Scientist: The target is recombination protein NinB from Bacteroidales: MKDFRITTPKDKEAVKAYLDRLPDGKRYDVVVKLHREKRTLSQNNLFHLWCSCIADETGEDKARIKILLKEMFLGYKEYGLFGHKTFSLPSTSALDTKQMSEFMNKVQVWASAEMGILLPVPEDEFFYQFEEQYKNRI

The starting minibinder is: SMSRAAKRRLIRWLHPSIARQFRDAQEYGIGIDDPIYILNAVAERKRLSREIYRALRRLLREEFS

Folding the sequences together gives this model.
């Protein structure tokens, strides 16, 4: 698929030139839409949006979904405090960028393959619709 | 019943989303070797009609054959 972004009149002329070179006797679909800048989301913001999506799709509480995902893919960790040992789930804020990406990828694949829940990313064409639907759900 | 336009919009949404989810799984080495596994789970959850399922299966087979 050939994509153009028209910002200047020169860009528009490039599109016209491309259309002129298309073979005769073939059928084409041409889509023109107003450009919308994709927002960059922090990994944490996207993860919370995914938790909202999963909670809505399953009918479970968002906080319980977050706990479940951390339990499944990060596991309980041992912490020492004043000579006592406890087991608790790690904070996602304690993960570096690579660890967070790996965690979120596992969540995404599990949701799609096991639960049939498609968790979008900002790169998806329909991300804006997803974000509006779920961003304020509690 | 769902209109033809609504069916086309649903397919346009689901096909690229499933394809990207599968590519991500392959890139990160998570053990899914066929995008049809994702399609089947999505089809069950969304109760996709046979017509929509077959269209999505065809598109995914064409993309990942």
């Amino acid at each position: 698929m050939k994509d153009f972004r028209i910002t200047t009149p020169k860009d528009k002329e490039a599109v016209k030139a491309y259309l002129d070179r298309l073979p005769d006797g073939k059928r084409y679909d041409v889509v023109v839409k107003l450009h919308r800048e994709k927002r960059t989301l922090s990994q944490n913001n996207l993860f919370h949006l995914w938790c909202s999506c999963i909670a809505d799709e399953t009918g479970e509480d968002k906080a319980r979904i977050k706990i479940l995902l951390k339990e499944m893919f990060l596991g309980y960790k041992e912490y020492g405090l004043f000579g006592h040992k406890t087991f608790s789930l790690p904070s996602t804020s304690a993960l570096d960028t690579k660890q967070m990406s790996e965690f979120m990828n596992k969540v995404q694949v599990w949701a799609s393959a096991e639960m049939g829940i498609l968790l979008p990313v900002p790169e998806d064409e329909f991300f804006y619709q997803f974000e509006e639907q779920y961003k304020n759900r509690i | 019943s769902m209109s033809r336009a609504a069916k086309r919009r649903l397919i346009r949404w689901l096909h690229p989303s499933i394809a990207r989810q599968f590519r991500d799984a392959q890139e990160y080495g998570i053990g899914i070797d066929d995008p049809i596994y994702i399609l089947n789970a999505v089809a069950e959850r969304k109760r996709l009609s046979r017509e929509i399922y077959r269209a999505l299966r065809r598109l995914l087979r064409e993309e990942f054959s």

Colleague: Every structure and binding effect here is a computational prediction, not a measurement.

Scientist: What's the verdict on tyrosine in place of Asp24, in the binder's first helix? The starting design has no reliable pose to give us contacts.

Colleague: Predicted to be highly beneficial, so this becomes the current lead. Tyr24 rests against the target's Asn105 and Gln108, probably covering that helix as a short, charged aspartate cannot.

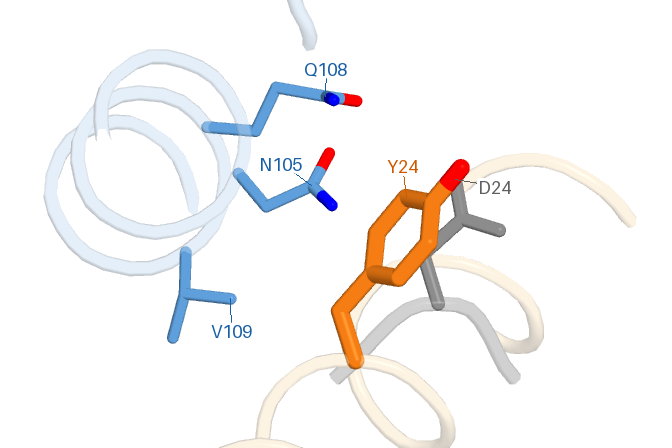
Tyrosine in place of Asp24 near target Asn105 and Gln108, with the old side chain gray, the new orange and the target blue. These views use one predicted model apiece and draw its polar contacts as dashes; the text follows the consensus of the predictions, so the two can differ.

Scientist: Would tyrosine in place of Trp13 and glutamine in place of Leu14 bind better or worse? The originals touch target Phe126 and, faintly, Leu118, respectively.

Colleague: Better, by prediction, and both stay. Tyr13 hydrogen-bonds to the target's Leu118 backbone and meets Leu118, Asp124 and Phe130, while Gln14 also lies against Leu118. Covering that leucine may help.

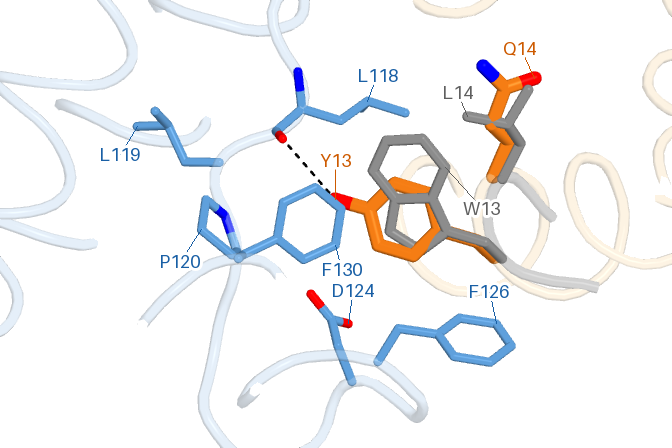
Tyrosine and glutamine in place of Trp13 and Leu14, near target Leu118 and Phe126.

Scientist: Arg45, in the binder's second helix, salt-bridges target Glu57, hydrogen-bonds to the Glu57 and Met115 backbones and lies along Met115 to Ile117. True or false: glutamine there changes little.

Colleague: False; predicted binding deteriorates sharply, leaving no dependable pose. Glutamine presumably lacks the reach and charge for that network.

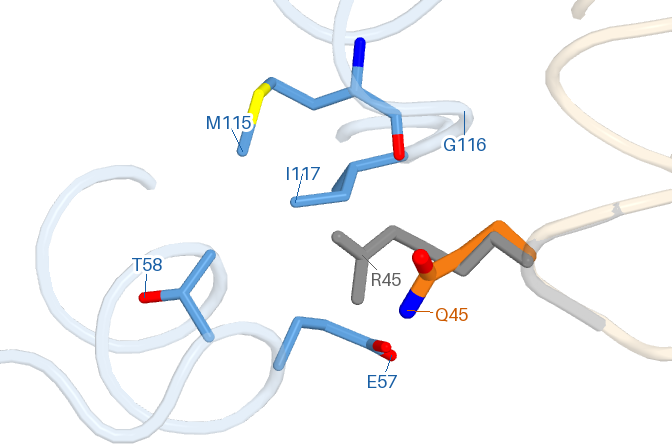
Glutamine in place of Arg45, overlaid on the earlier pose near target Glu57 and Met115.

Scientist: Is binding gained or reduced with proline in place of Arg4 and serine in place of Ala41? Only the alanine has a steady contact, with target Ala113.

Colleague: Greatly reduced in the model, with no convincing pose. The contacts don't explain why.

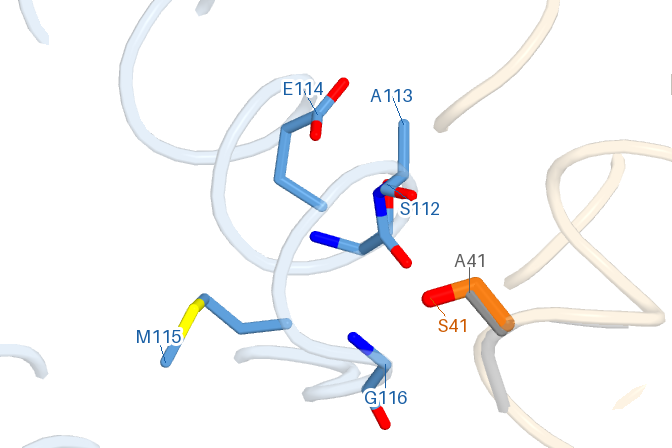
Serine in place of Ala41, overlaid on the earlier pose near target Ala113.

Scientist: Are tryptophan in place of Tyr24, which touches target Asn105, and serine in place of Arg45, Glu57's partner, a help or a hindrance?

Colleague: A major predicted hindrance; the pose becomes uncertain. Losing arginine could suffice, so tryptophan can't be judged.

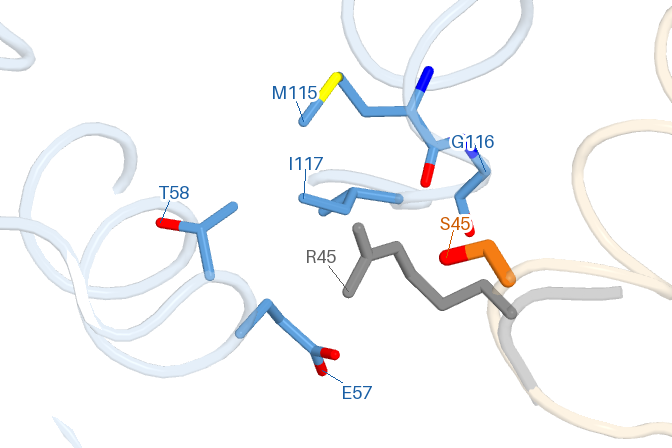
Serine in place of Arg45, overlaid on the earlier pose near target Glu57.

Scientist: Your verdict on asparagine in place of Gln21, serine in place of Ala41 and lysine in place of Glu44? Gln21 touches target Gln108, Val109 and Ser112, Ala41 touches Ala113, and Glu44 nothing steadily.

Colleague: Beneficial, as modelled, making this the current lead. Asn21 keeps those neighbors but drops a hydrogen bond to Gln108, which binder Arg20 now bonds to. Lys44 stays free. Ser41 hydrogen-bonds to the target's Ser112, Ala113 and Gly116 backbones; a small hydroxyl plausibly suits that helix end, though its share isn't isolated.

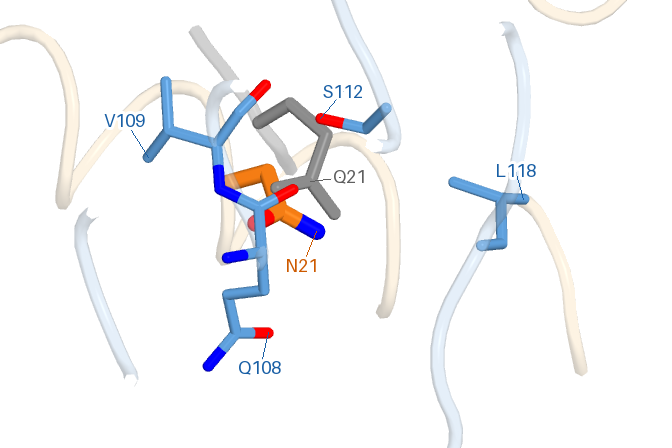
Asparagine in place of Gln21, near target Gln108, Val109 and Ser112.

Scientist: Better or worse with histidine in place of Arg8, phenylalanine in place of Tyr13, glycine in place of Ser17 and glutamate in place of Arg45? Arg8 is free, Tyr13 and Ser17 touch target Leu118, and Arg45 holds Glu57.

Colleague: Much worse, the prediction says, with no trustworthy pose. Glutamate probably repels target Glu57, obscuring the other replacements' effects.

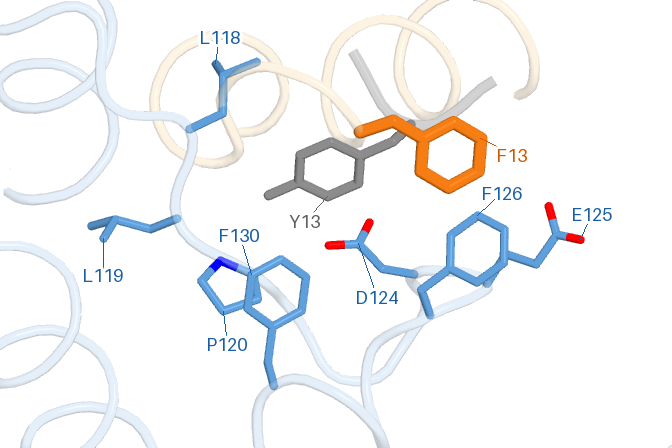
Phenylalanine in place of Tyr13, overlaid on the earlier pose near target Leu118 and Asp124.

Scientist: True or false: little changes with alanine in place of Asn21, aspartate in place of Asn40, proline in place of Ser41 and lysine in place of Arg45. All but Asn40 hydrogen-bond to the target's backbone.

Colleague: False; computed binding falls steeply and no pose is reliable. Lysine keeps the charge without arginine's forked bonding group, and proline can disrupt a helix, but blame can't be apportioned.

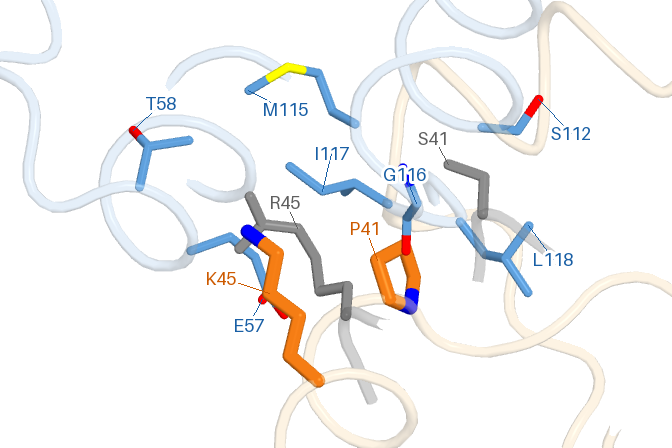
Lysine and proline in place of Arg45 and Ser41, overlaid on the earlier pose near target Glu57 and Ser112.

Scientist: Gained or reduced with only proline in place of Arg4, which has no steady partner?

Colleague: Neither; predicted binding is about unchanged, so Arg4 stays. Proline makes no lasting contact either, and is probably tolerated so near the helix's start.

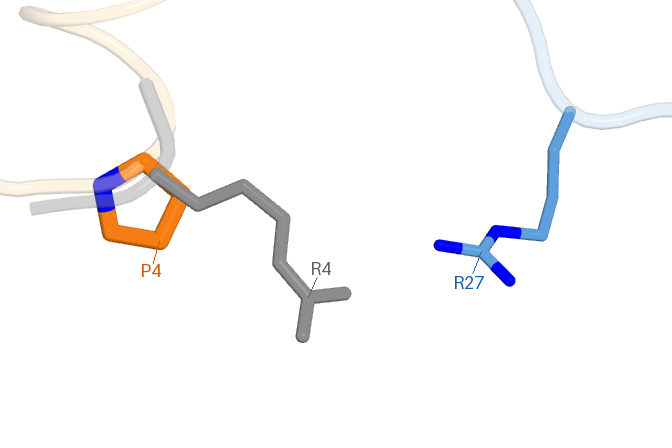
Proline in place of Arg4, with target Arg27.

Scientist: Help or hindrance: glutamate in place of both Arg12 and Arg45, which salt-bridge target Glu125 and Glu57?

Colleague: A large hindrance in the model, with no settled pose. Both attractions likely become repulsions.

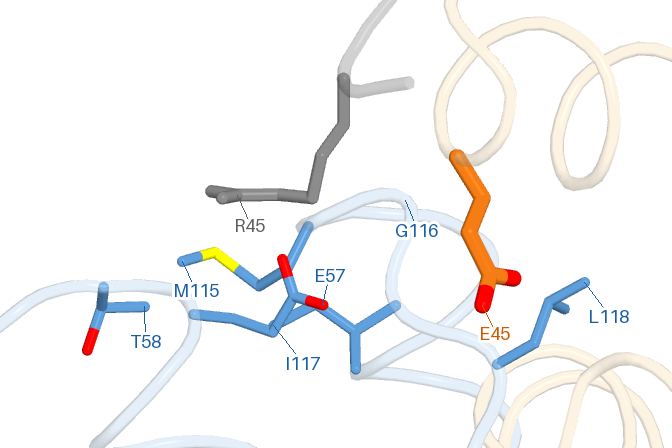
Glutamate in place of Arg45, overlaid on the earlier pose near target Glu57.

Scientist: And the verdict on arginine in place of Lys7, which has no steady target contact?

Colleague: Predicted neutral, and not kept. Arginine preserves the charge and finds no partner either.

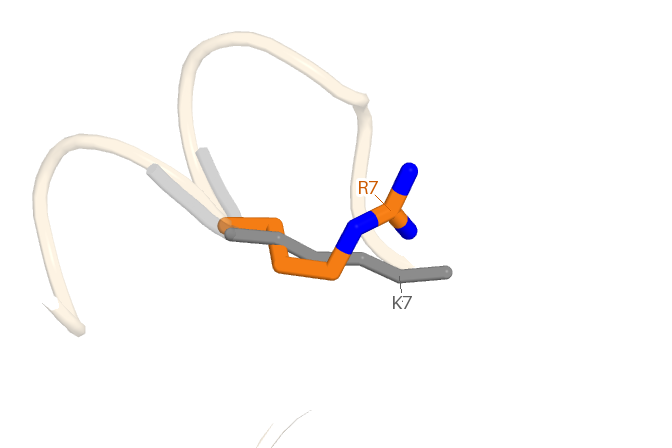
Arginine in place of Lys7, with no target residue close enough to draw.

Scientist: Better or worse with methionine in place of Ile32, a binder loop residue grazing target Val109 and Ala113?

Colleague: About the same by prediction, so isoleucine stays. Methionine only brushes Ala113, suggesting a peripheral position.

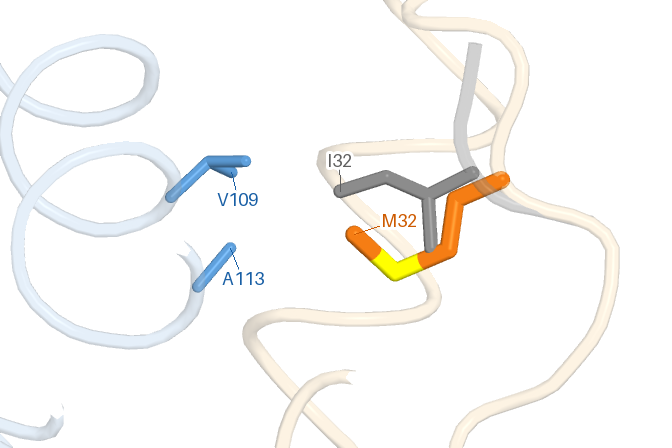
Methionine in place of Ile32, near target Val109 and Ala113.

Scientist: True or false: valine in place of Ile30, in that loop against target Val109, changes little.

Colleague: True, as modelled, and the current lead stands. Valine still reaches Val109, so the extra carbon seems dispensable.

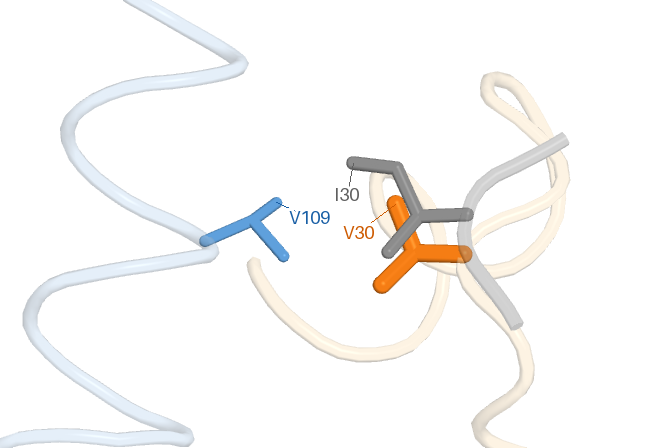
Valine in place of Ile30, near target Val109.

Scientist: Gained or reduced with alanine in place of Asn21 and proline in place of Asp33? Asn21 touches target Gln108 and Ser112 and bonds to Val109's backbone; Asp33 is free.

Colleague: Predicted binding is much reduced. Ala21 merely skims Val109 and Ser112, and binder Tyr37 loses its hydrogen bond to target Glu114. The missing amide may matter, though Pro33, without contacts, could distort the loop.

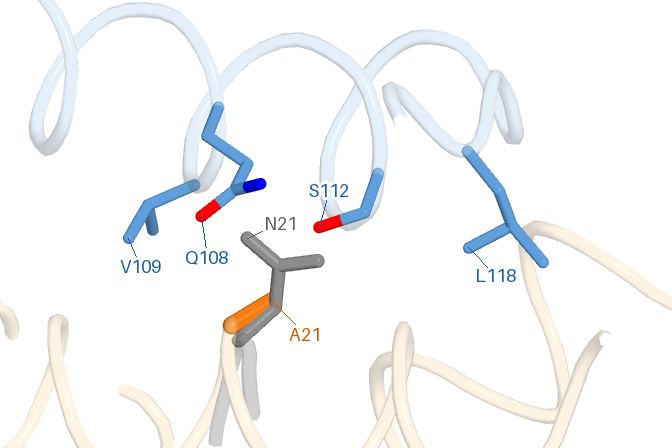
Alanine in place of Asn21, near target Gln108, Val109 and Ser112.

Scientist: Help or hindrance: glutamine in place of Asn21, arginine in place of Tyr28 and threonine in place of Ser41? Asn21 bonds to target Val109, Tyr28 covers Glu102, Asn105 and Lys106, and Ser41 grips the helix end.

Colleague: A strong predicted hindrance. Gln21 keeps its neighbors, but Arg28 has only a salt bridge to target Glu102, and Thr41 bonds only to Ala113's backbone. Losing the ring or crowding the helix end could be responsible.

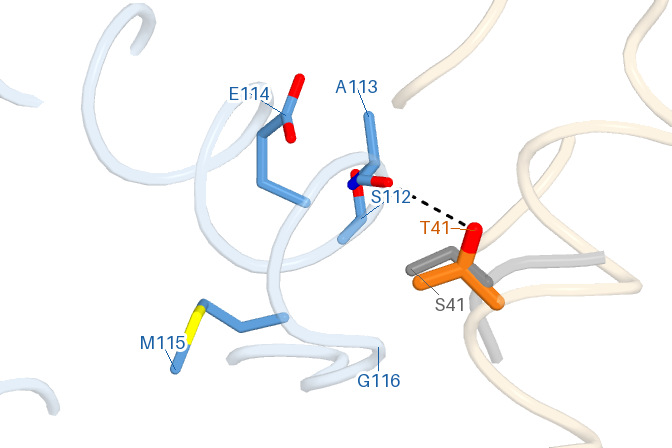
Threonine in place of Ser41, near target Ser112, Ala113 and Gly116.

Scientist: What about proline in place of Arg4, arginine in place of Ala25, and phenylalanine in place of both Tyr24 and Tyr37? Arg4 is free, Ala25 grazes target Val109, Tyr24 touches Asn105 and Gln108, and Tyr37 bonds to Glu114.

Colleague: Very detrimental in the prediction, with no credible pose. Phenylalanine can't make Tyr37's hydrogen bond, and arginine may be too bulky beside Val109.

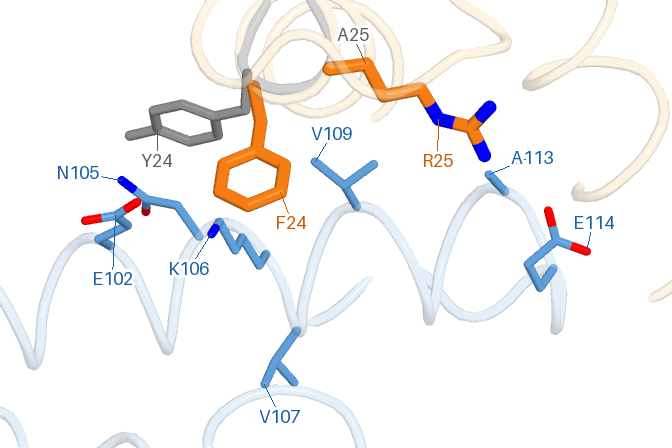
Phenylalanine and arginine in place of Tyr24 and Ala25, overlaid on the earlier pose near target Asn105 and Val109.

Scientist: Better or worse with valine in place of both Ile18 and Ile30, lysine in place of Arg20 and serine in place of Tyr28? The isoleucines touch target Leu118 and Val109, Arg20 bonds to Gln108, Leu119 and Asp124, and Tyr28 to Asn105.

Colleague: Far worse, as computed. The valines keep their contacts, but Lys20 loses arginine's hydrogen bonds and salt bridge, and Ser28 loses touch with the target. Those two are the likelier causes.

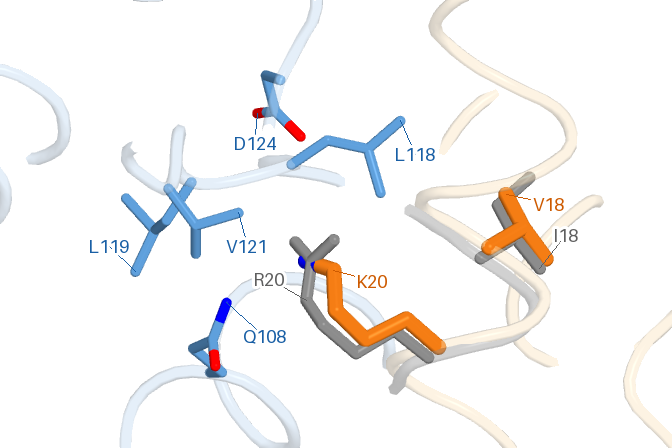
Lysine and valine in place of Arg20 and Ile18, near target Leu118 and Asp124.

Scientist: True or false: little changes with phenylalanine in place of His15, lysine in place of Pro16, valine in place of Ser17 and glutamate in place of the binder's Arg57. Only Ser17 has a steady contact, with target Leu118.

Colleague: False; predicted binding improves, and all are kept. Val17 rests on target Leu118, Lys16 brushes Glu123 and Asp124, and the other two stay free. Binder Tyr13 shifts from Leu118 toward Pro120 and Phe126, while binder Arg9 gains a salt bridge to Glu125. Hydrophobic packing, added charge attraction or removing a helical proline could each contribute.

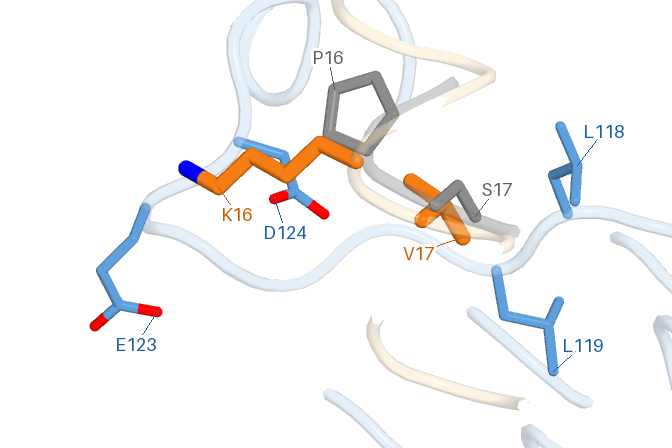
Valine and lysine in place of Ser17 and Pro16, near target Leu118, Glu123 and Asp124.

Scientist: Which design comes out best overall?

Colleague: That one, with a confident pose and far better predicted binding than the start: SMSRAAKRRLIRYQFKVIARNFRYAQEYGIGIDDPIYILNSVAKRKRLSREIYRALERLLREEFS

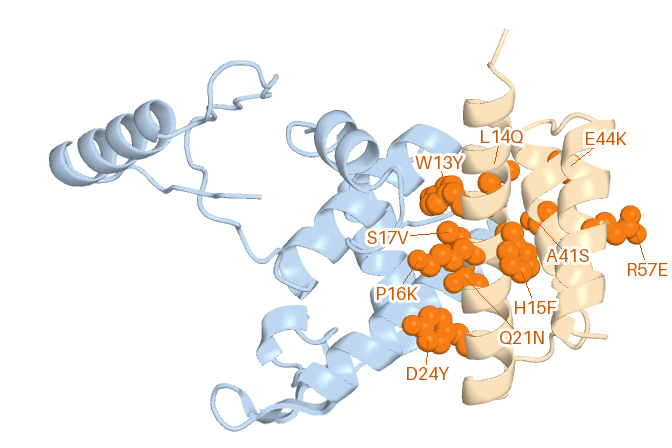
The final complex, target pale blue and binder pale orange, with side chains that differ from the start as orange spheres.

Scientist: So what does this target want from a binder?

Colleague: The predictions favor arginines facing its acidic residues: binder Arg45 at Glu57 and the backbone nearby, Arg20 at Asp124, and Arg9 and Arg12 at Glu125. They favor tyrosines at binder positions 24 and 28 over target Asn105, at 37 by Glu114 and at 13 by Phe126. Small polar side chains, binder Asn21 and Ser41, suit the target helix from Gln108 onward, while hydrophobic Val17 and Val42 cover target Leu118 and Ile30 meets Val109.

Above all, avoid replacing Arg45: every design without it loses its predicted pose. Shrinking Asn21, swapping Arg20 or Tyr28 and enlarging Ser41 also look unfavorable, though those appear only alongside other replacements.